Designing an antibody Fv against a Corynebacterium transporter

The target is a transporter from Corynebacterium, possibly a single domain of it, with the sequence: MTKTYRISGPKDDVAVDSLKDELSLVDGTHEVDVDLEAGHLTVVGFTFADEDIVQAAKNAGYVIEI

The starting Fv, numbered sequentially along each chain, is: VH: QVQLQQSGAELARPGASVKLSCKASGYTFTRFAIQWLKQRPGQGLEWIGAISPNSGRTKFTQKFKDKATLTADKSSTTAYMQLSSLASEDSAVYYCARFRWQLRGLDYWGQGTTLTVSS VL: QAVVTQESALTTSPGETVTLTCRSSTGAITTSDYANWVQEKPDHLFTGLIGGTSIRLPGVPARFSGSLIGDKAALIITGAQTEDEAIYFCALYANPQFVFGGGTKLTVL

Predicted starting complex, target first:
Amino acid sequence: MTKTYRISGPKDDVAVDSLKDELSLVDGTHEVDVDLEAGHLTVVGFTFADEDIVQAAKNAGYVIEI
Amino acid sequence: QVQLQQSGAELARPGASVKLSCKASGYTFTRFAIQWLKQRPGQGLEWIGAISPNSGRTKFTQKFKDKATLTADKSSTTAYMQLSSLASEDSAVYYCARFRWQLRGLDYWGQGTTLTVSS
Amino acid sequence: QAVVTQESALTTSPGETVTLTCRSSTGAITTSDYANWVQEKPDHLFTGLIGGTSIRLPGVPARFSGSLIGDKAALIITGAQTEDEAIYFCALYANPQFVFGGGTKLTVL
């Protein structure tokens, strides 16, 4: 299962680390790729819920547009 | 300088619970996940789980999801692991470590807490 | 479940270059496995050496380097020193976990 989301937020390395930490702890996620210049977040996993991805991003100070 | 200071040795009886602590200093506690690991004598390291101190979100291996509970206190910059229903196989040294995504690495480790479960 | 395999023991001498290897049961190790190397010294003193296959972690001496060699991850100690006598663990990332090898005991004589 692979999903791409539109994402905006801080671009510094520490903020991106926090985002990846939050997303890696969502049930069912396996890989995360963040391209803030393009505004894309790609999540690969077995099964994960959009609302969990949105909340994890919000916890790190990021906004996902569904 | 980054330091993870773990609580002292624990002696517990079978069936009891114990709460281990990991106090972080020298960095912004909420910005990095804390990992927990187990080492038994003559065996390698086992990964237990991780916590985001920022959100409190946790993840575990299947083996530990019903054994361990992870929490974090932002005000004391301390992560905790509670182990429940203790048995002899829970006797081990337990470590906390910091994970950095930019380094893909476990860069700083606590000194370990020895848990002995005996009747 | 991946099984991570390392040499059980290696012996080297001061000033020599020694290579420790790490193999996965599931296939060739890639940069996506985020190979880590961790040093254990007496009294359970753990120090992170390498993250992400080849990234030297903070405070780690330059003689430590990491790479992929063929299907394996490798820790290379260039100019081994007597204080490098330790146990070295390889760990591979398989979200959510790191899977550790059994460790390599390095003796420096």

All structures and binding effects described here are predicted by computation, not measured in the laboratory.

The first design combines VH Ser55Thr and VH Phe99Ser, and its predicted binding is strongly unfavorable relative to the starting Fv, our initial reference. Ser55, in CDR-H2, hydrogen-bonds to target Glu22 and rests against target Asn59, whereas Phe99, in CDR-H3, only grazes target Asp21. The variant yields no reliable model of the complex. Threonine's extra methyl group may crowd the site, or the loop may need the phenyl ring for support. Neither substitution is kept.

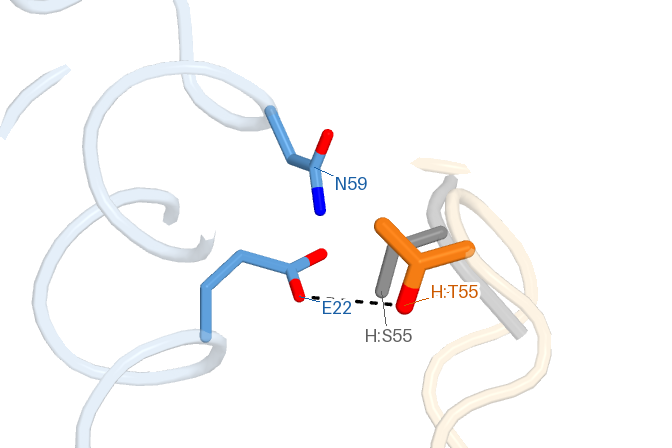
VH Ser55Thr beside target Glu22 and Asn59, with the old side chain gray, the new one orange and target residues blue. These views use one predicted model apiece and draw its polar contacts as dashes; the discussion ignores those that don't recur across predictions.

The variant carrying VH Arg104His and VL Pro96Asn is predicted to bind the target better. Arg104, in CDR-H3, holds a positive charge near target Lys20; histidine probably relieves this repulsion and makes no lasting contact itself. In CDR-L3, Pro96 has no stable partner, but asparagine hydrogen-bonds to the backbone of target Ser24 and Thr29 and to the Thr29 side chain, and packs against Ser24 and His30. Neighboring VL Asn95 gives up its contacts with Thr29 and His30. Either substitution could account for the gain, and both enter the new reference.

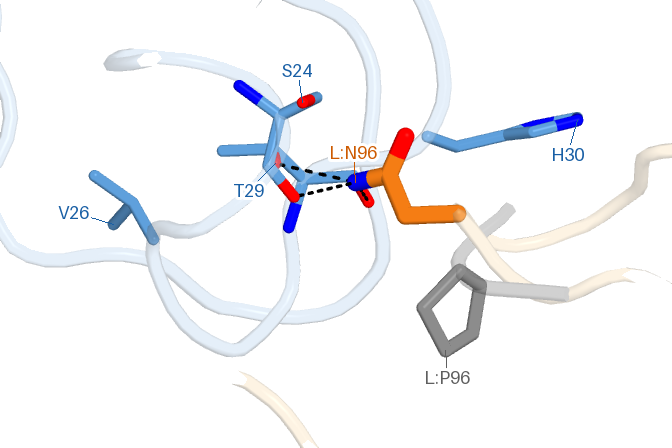
VL Pro96Asn with target Ser24, Val26, Thr29 and His30.

The computed consequence of VL Asn96Asp is greatly weakened binding. The asparagine's hydrogen bonds disappear, and aspartate merely brushes target Gly28, Thr29 and His30. VH Trp101 also loses its packing on target Asp17. The two side chains are nearly the same shape, but an amide can donate hydrogen bonds to backbone carbonyls and a carboxylate cannot, which likely explains the loss. Asn96 stays.

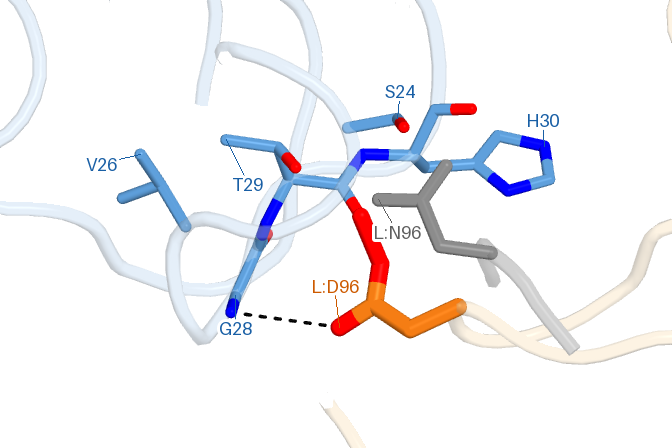
VL Asn96Asp with target Ser24, Gly28, Thr29 and His30.

Following VH Ser55Tyr and VH Arg57Lys, the binder is expected to bind far less tightly. In the reference, Ser55 bonds to target Glu22, while Arg57, also in CDR-H2, lies against target Leu25 and Val26. No dependable binding geometry emerges for the variant. Tyrosine may be too large for the serine's place, and lysine keeps the charge but lacks arginine's flat packing surface. The pair is discarded.

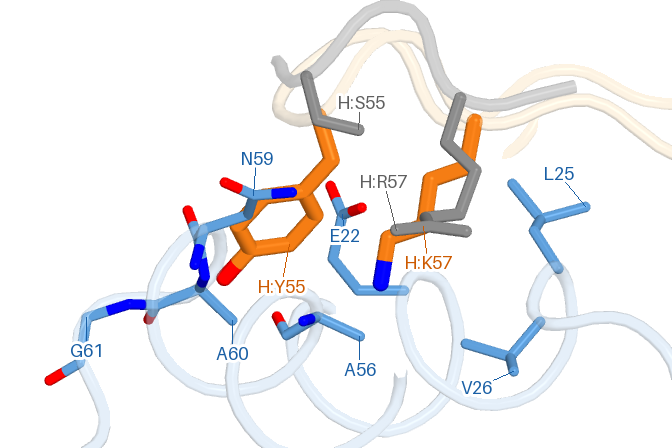
VH Ser55Tyr and Arg57Lys laid onto the earlier design's pose, near target Glu22, Leu25, Val26 and Asn59.

Together, the VH Trp101Arg and VH Gln102Ser substitutions in CDR-H3 enhance predicted affinity. Trp101 packs on target Asp17, Lys20 and Ser24 and hydrogen-bonds to Asp21. Arginine lies along Asp17, Lys20 and Asp21, forms a salt bridge with Asp21 and hydrogen-bonds to Ser24. Ser102 gives up glutamine's packing on target Asp13 and its hydrogen bond to Asp17. VL Asn95 regains target His30, while VH Arg31, Phe32 and Ala33 lose contacts. A long cation on this acidic helix plausibly outweighs the losses, although its effect is not isolated. This design becomes the reference.

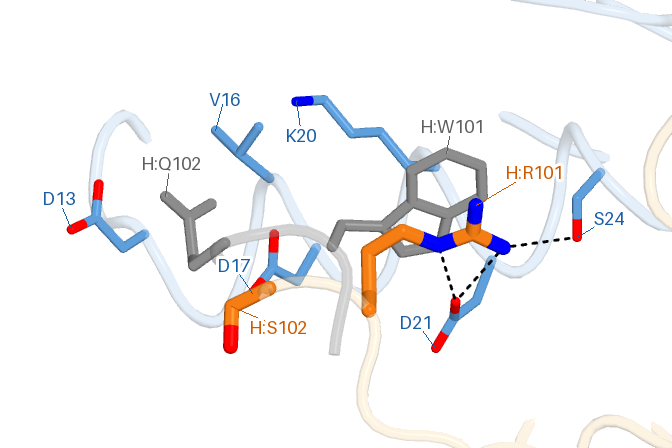
VH Trp101Arg and Gln102Ser with target Asp13, Asp17, Lys20, Asp21 and Ser24.

For VH Ser55Thr with VH Phe99Tyr, the computed verdict is strongly unfavorable. The variant cannot be placed on the target with confidence, so the fate of the bond to target Glu22 is unknown. Position 99, on the fringe of target Asp21, keeps an aromatic ring this time. Suspicion therefore falls on the threonine shared with the first design, though position 99 changes in both. The reference stands.

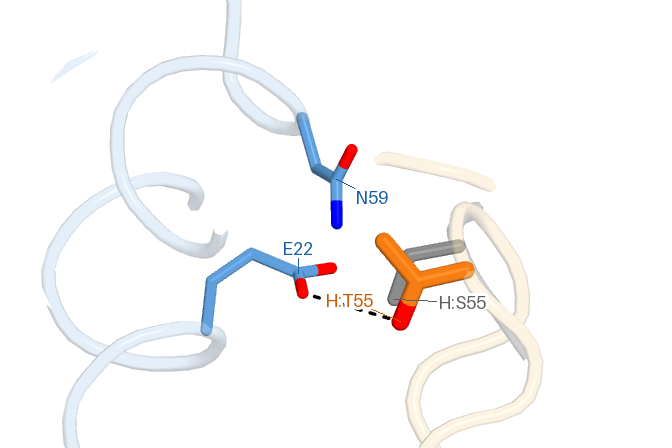
VH Ser55Thr with target Glu22 and Asn59.

The VL Ile29Val variant is predicted to bind about as well as the reference. Neither side chain at this CDR-L1 position has a persistent target contact, so trimming a carbon would be expected to matter little. VL Asn96 loses its hydrogen bond to the backbone of target Ser24 without evident cost. Ile29 is retained.

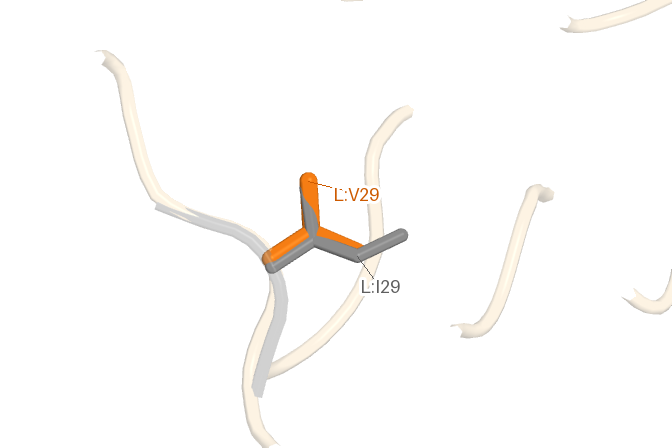
VL Ile29Val, with no target residue near enough to draw.

VH Leu106Phe results in weaker modelled binding. Neither residue at this CDR-H3 position engages the target steadily, yet VH Arg101 loses its packing on target Asp21. Meanwhile, VH Arg31 gains a backbone hydrogen bond with target Ser18, and VH Phe32 packs on target Val14 and Asp17. The larger ring may reposition the loops, but the contacts do not clearly explain the net loss. Leucine remains.

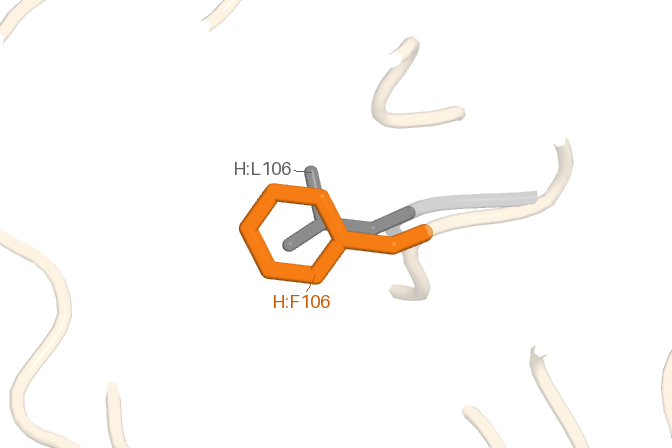
VH Leu106Phe, with the old binder laid onto the new pose and no target residue near enough to draw.

With VH Arg101Asn and VL Asn95Thr, the binder is predicted to hold the target much less tightly. These substitutions remove the arginine that pairs with target Asp21 and the asparagine that packs on target His30, and the resulting complex is too uncertain to interpret. A short, neutral residue at 101 cannot form the salt bridge, a likely cause, although Thr95 may contribute. Both are set aside.

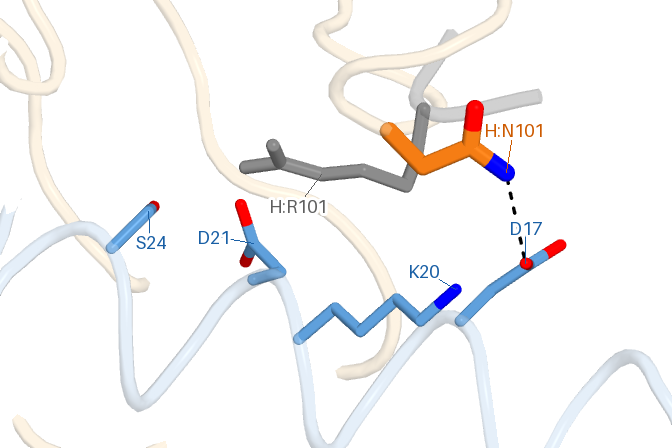
VH Arg101Asn with target Asp17, Lys20, Asp21 and Ser24.

The single substitution VH Arg101Tyr sharply reduces predicted affinity. Tyrosine packs on target Lys20, Ser24 and Val32 and hydrogen-bonds to the Val32 backbone, but it abandons Asp17 and Asp21. Elsewhere, VH Arg31 forms a salt bridge and VH Ser102 a hydrogen bond with target Asp17, and VL Tyr34 bonds to target Glu31. These gains apparently cannot replace a polar bond to Asp21, which both arginine and the original tryptophan supply. Arg101 is kept.

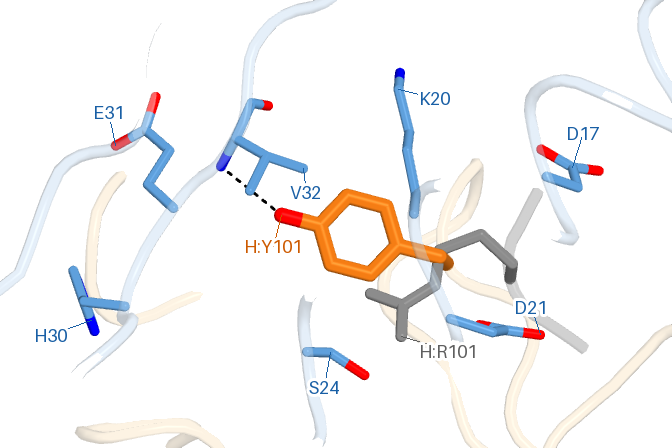
VH Arg101Tyr with target Asp17, Lys20, Asp21, Ser24 and Val32.

Looking at VH Arg57Gln together with VH Arg101Tyr, the binding prediction is strongly unfavorable. The design alters both the side chain covering target Leu25 and Val26 and the one bridging to Asp21, and it finds no convincing position on the target. Tyr101 alone is already costly, so little can be inferred about Gln57 except that it offers no rescue. Both arginines remain.

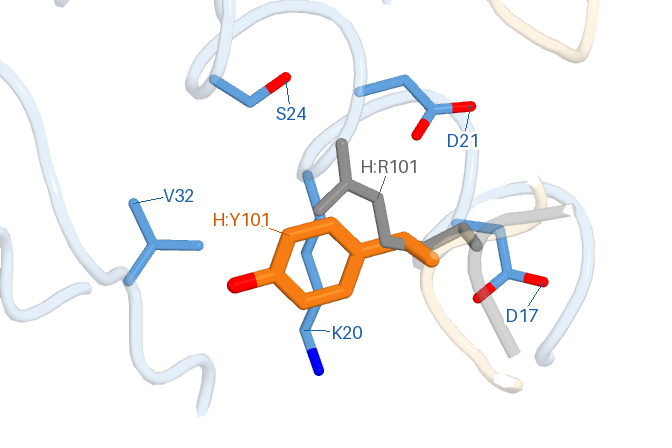
VH Arg101Tyr with target Asp17, Lys20, Asp21, Ser24 and Val32.

The variant with VH Ser55Asp and VL Ser32Glu is computed to bind far worse. No trustworthy complex is obtained. Aspartate would replace the hydroxyl bonded to target Glu22 with a like charge, making repulsion a reasonable explanation. Ser32, in CDR-L1, has no stable target contact, although glutamate there adds further negative charge against an acidic target. The reference is unchanged.

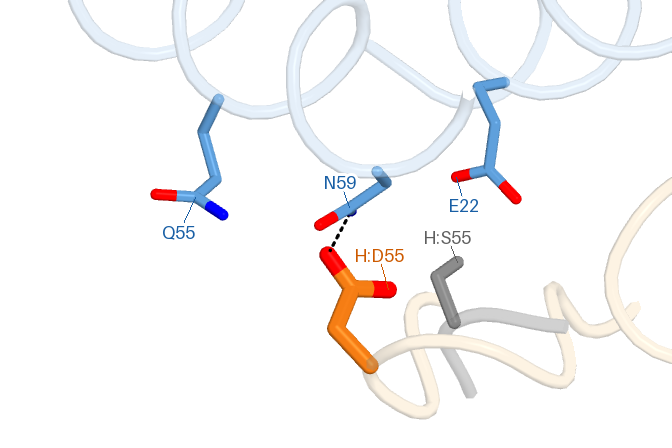
VH Ser55Asp with target Glu22, Gln55 and Asn59.

The predicted effect of VL Tyr93Arg is weakened binding. Tyr93, in CDR-L3, only skims target Ser24, and arginine establishes no steady contact. So small a change in contacts hardly explains the result; the ring may instead support the neighboring loops. Positive charge alone does not seem to suffice against this target, and Tyr93 stays.

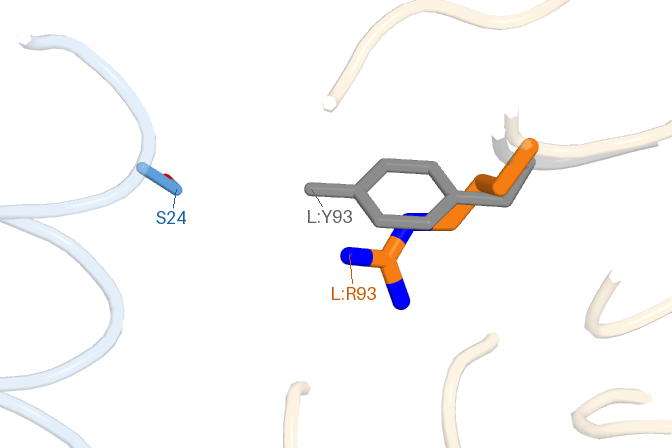
VL Tyr93Arg with target Ser24.

After VH Ser52Asn and VH Arg101Ile, the binder is expected to bind much less tightly. Asn52, in CDR-H2, preserves serine's hydrogen bond to target Glu22 and adds packing there. VH Asn54 loses its bond to that glutamate, while VH Arg57 gains a salt bridge with it. Ile101 still packs on target Asp17, Lys20 and Asp21 but cannot bond to Asp21 or Ser24. Packing alone thus appears insufficient at 101, though the rearrangement around Glu22 may share responsibility. Neither substitution is adopted.

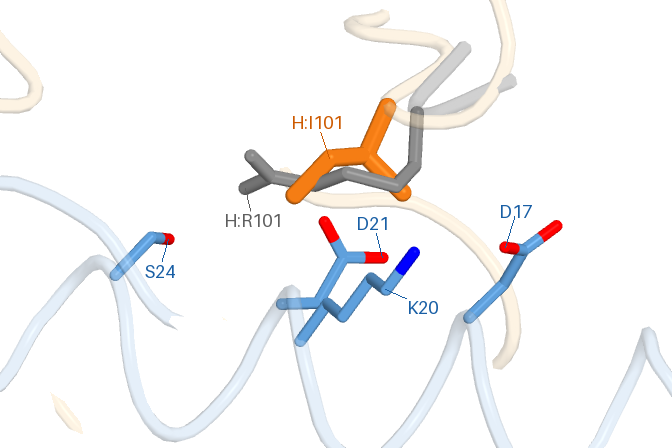
VH Arg101Ile with target Asp17, Lys20, Asp21 and Ser24.

The paired substitutions VH Ser52Gln and VH Ser55Arg greatly reduce modelled affinity. Both serines hydrogen-bond to target Glu22, and neither replacement does. Gln52 packs on target Asp21, Glu22 and Leu25, and Arg55 keeps only the packing on Asn59. The binder shifts on the target, and VH Asn54 also releases Glu22. Long side chains probably cannot fit this compact arrangement, even with a complementary charge. The serines are retained.

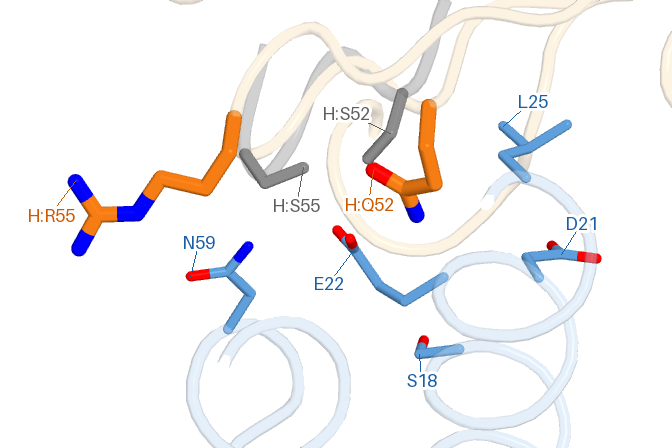
VH Ser52Gln and Ser55Arg with target Asp21, Glu22, Leu25 and Asn59.

For VH Ser55Pro alone, the predicted verdict is strongly unfavorable. No credible complex replaces the one in which serine touches target Glu22 and Asn59. Proline has neither a hydroxyl nor a backbone NH, and it restricts the loop's conformation. This design shows that position 55 is sensitive by itself, and all its replacements are consistent with a need for a small, unbranched hydrogen-bond donor. Ser55 stays.

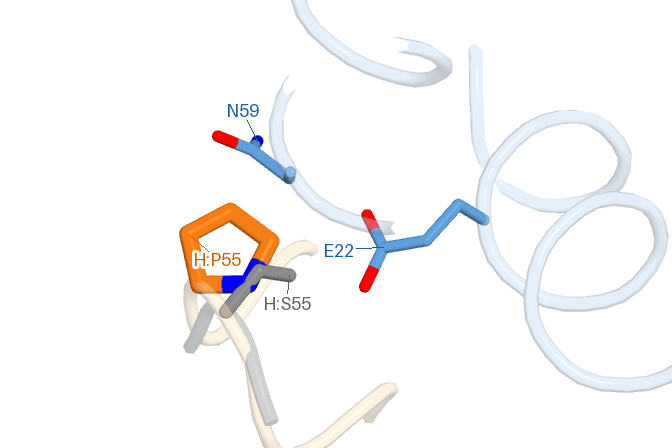
VH Ser55Pro with target Glu22 and Asn59.

The VH Ala33Leu variant is predicted to bind the target better. Alanine at this CDR-H1 position scarcely reaches target Asp21, whereas leucine packs against both Asp21 and Leu25, one helical turn apart. The larger hydrophobic side chain probably fills spare room and shields Leu25 from water, while the other contacts hold. This design becomes the reference.

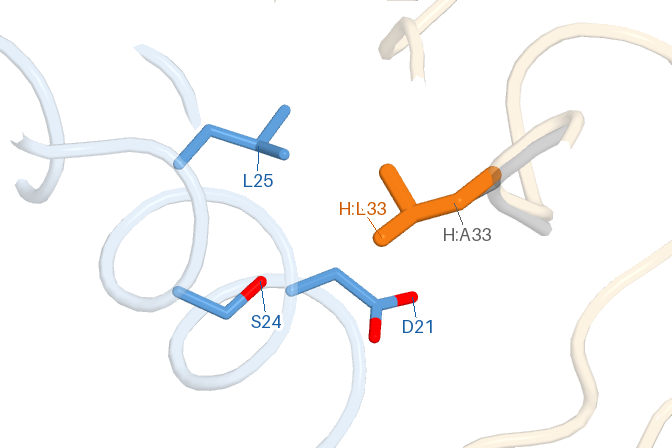
VH Ala33Leu with target Asp21, Ser24 and Leu25.

The computed consequence of VH Asn54Thr with VL Asn95His is roughly preserved binding. Asn54 hydrogen-bonds to target Glu22 and the Asn59 backbone, while threonine only brushes these residues. His95 keeps the packing on target His30 but loses asparagine's hydrogen bond to it. These bonds may be dispensable, though the contacts do not show why their loss costs so little. The reference is retained.

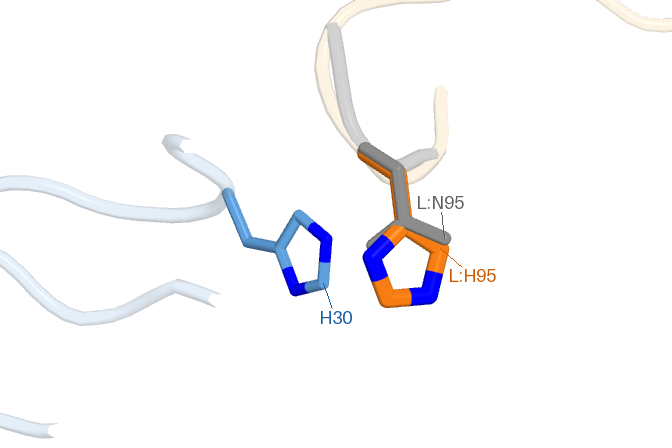
VL Asn95His with target His30.

The best design overall carries VH Ala33Leu, Trp101Arg, Gln102Ser and Arg104His, together with VL Pro96Asn. It has a confidently modelled interface and is predicted to bind far better than the starting Fv. Its sequence is: VH: QVQLQQSGAELARPGASVKLSCKASGYTFTRFLIQWLKQRPGQGLEWIGAISPNSGRTKFTQKFKDKATLTADKSSTTAYMQLSSLASEDSAVYYCARFRRSLHGLDYWGQGTTLTVSS VL: QAVVTQESALTTSPGETVTLTCRSSTGAITTSDYANWVQEKPDHLFTGLIGGTSIRLPGVPARFSGSLIGDKAALIITGAQTEDEAIYFCALYANNQFVFGGGTKLTVL

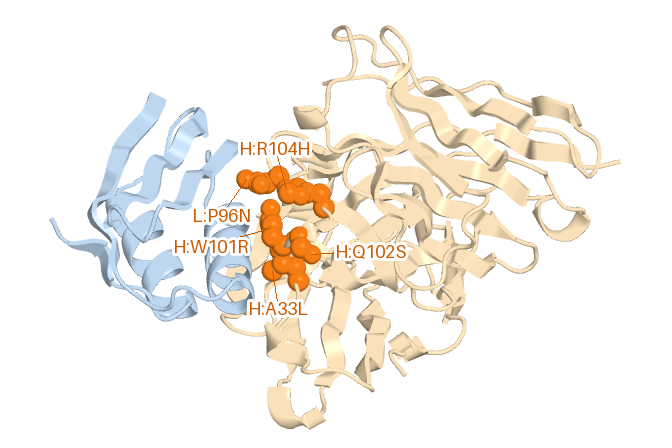
The final complex, with the target pale blue, the binder pale orange and side chains that differ from the start as orange spheres.

Against this target, the predictions favor a binder that grips the acidic helix bearing Asp17, Asp21 and Glu22. VH 101 calls for a long side chain that lies along the helix and bonds to Asp21, with arginine the preferred choice. Glu22 is best met by small hydroxyl side chains at VH 52 and especially VH 55. Target Leu25 suits hydrophobic packing from VH Leu33, alongside VH Arg57 and Lys59, while VH Arg31 covers target Val14. At VL 96, a neutral amide serves the backbone of target Ser24 and Thr29. VH 54 and VL 95 appear more tolerant.

The predictions argue against acidic residues at VL 96 or facing Glu22, bulky, branched or proline replacements at VH 55, residues at VH 101 that forgo the bond to Asp21, and probably a positive charge at VH 104 beside target Lys20. They also favor keeping VH Leu106 and VL Tyr93, which seem to matter despite having little or no contact with the target.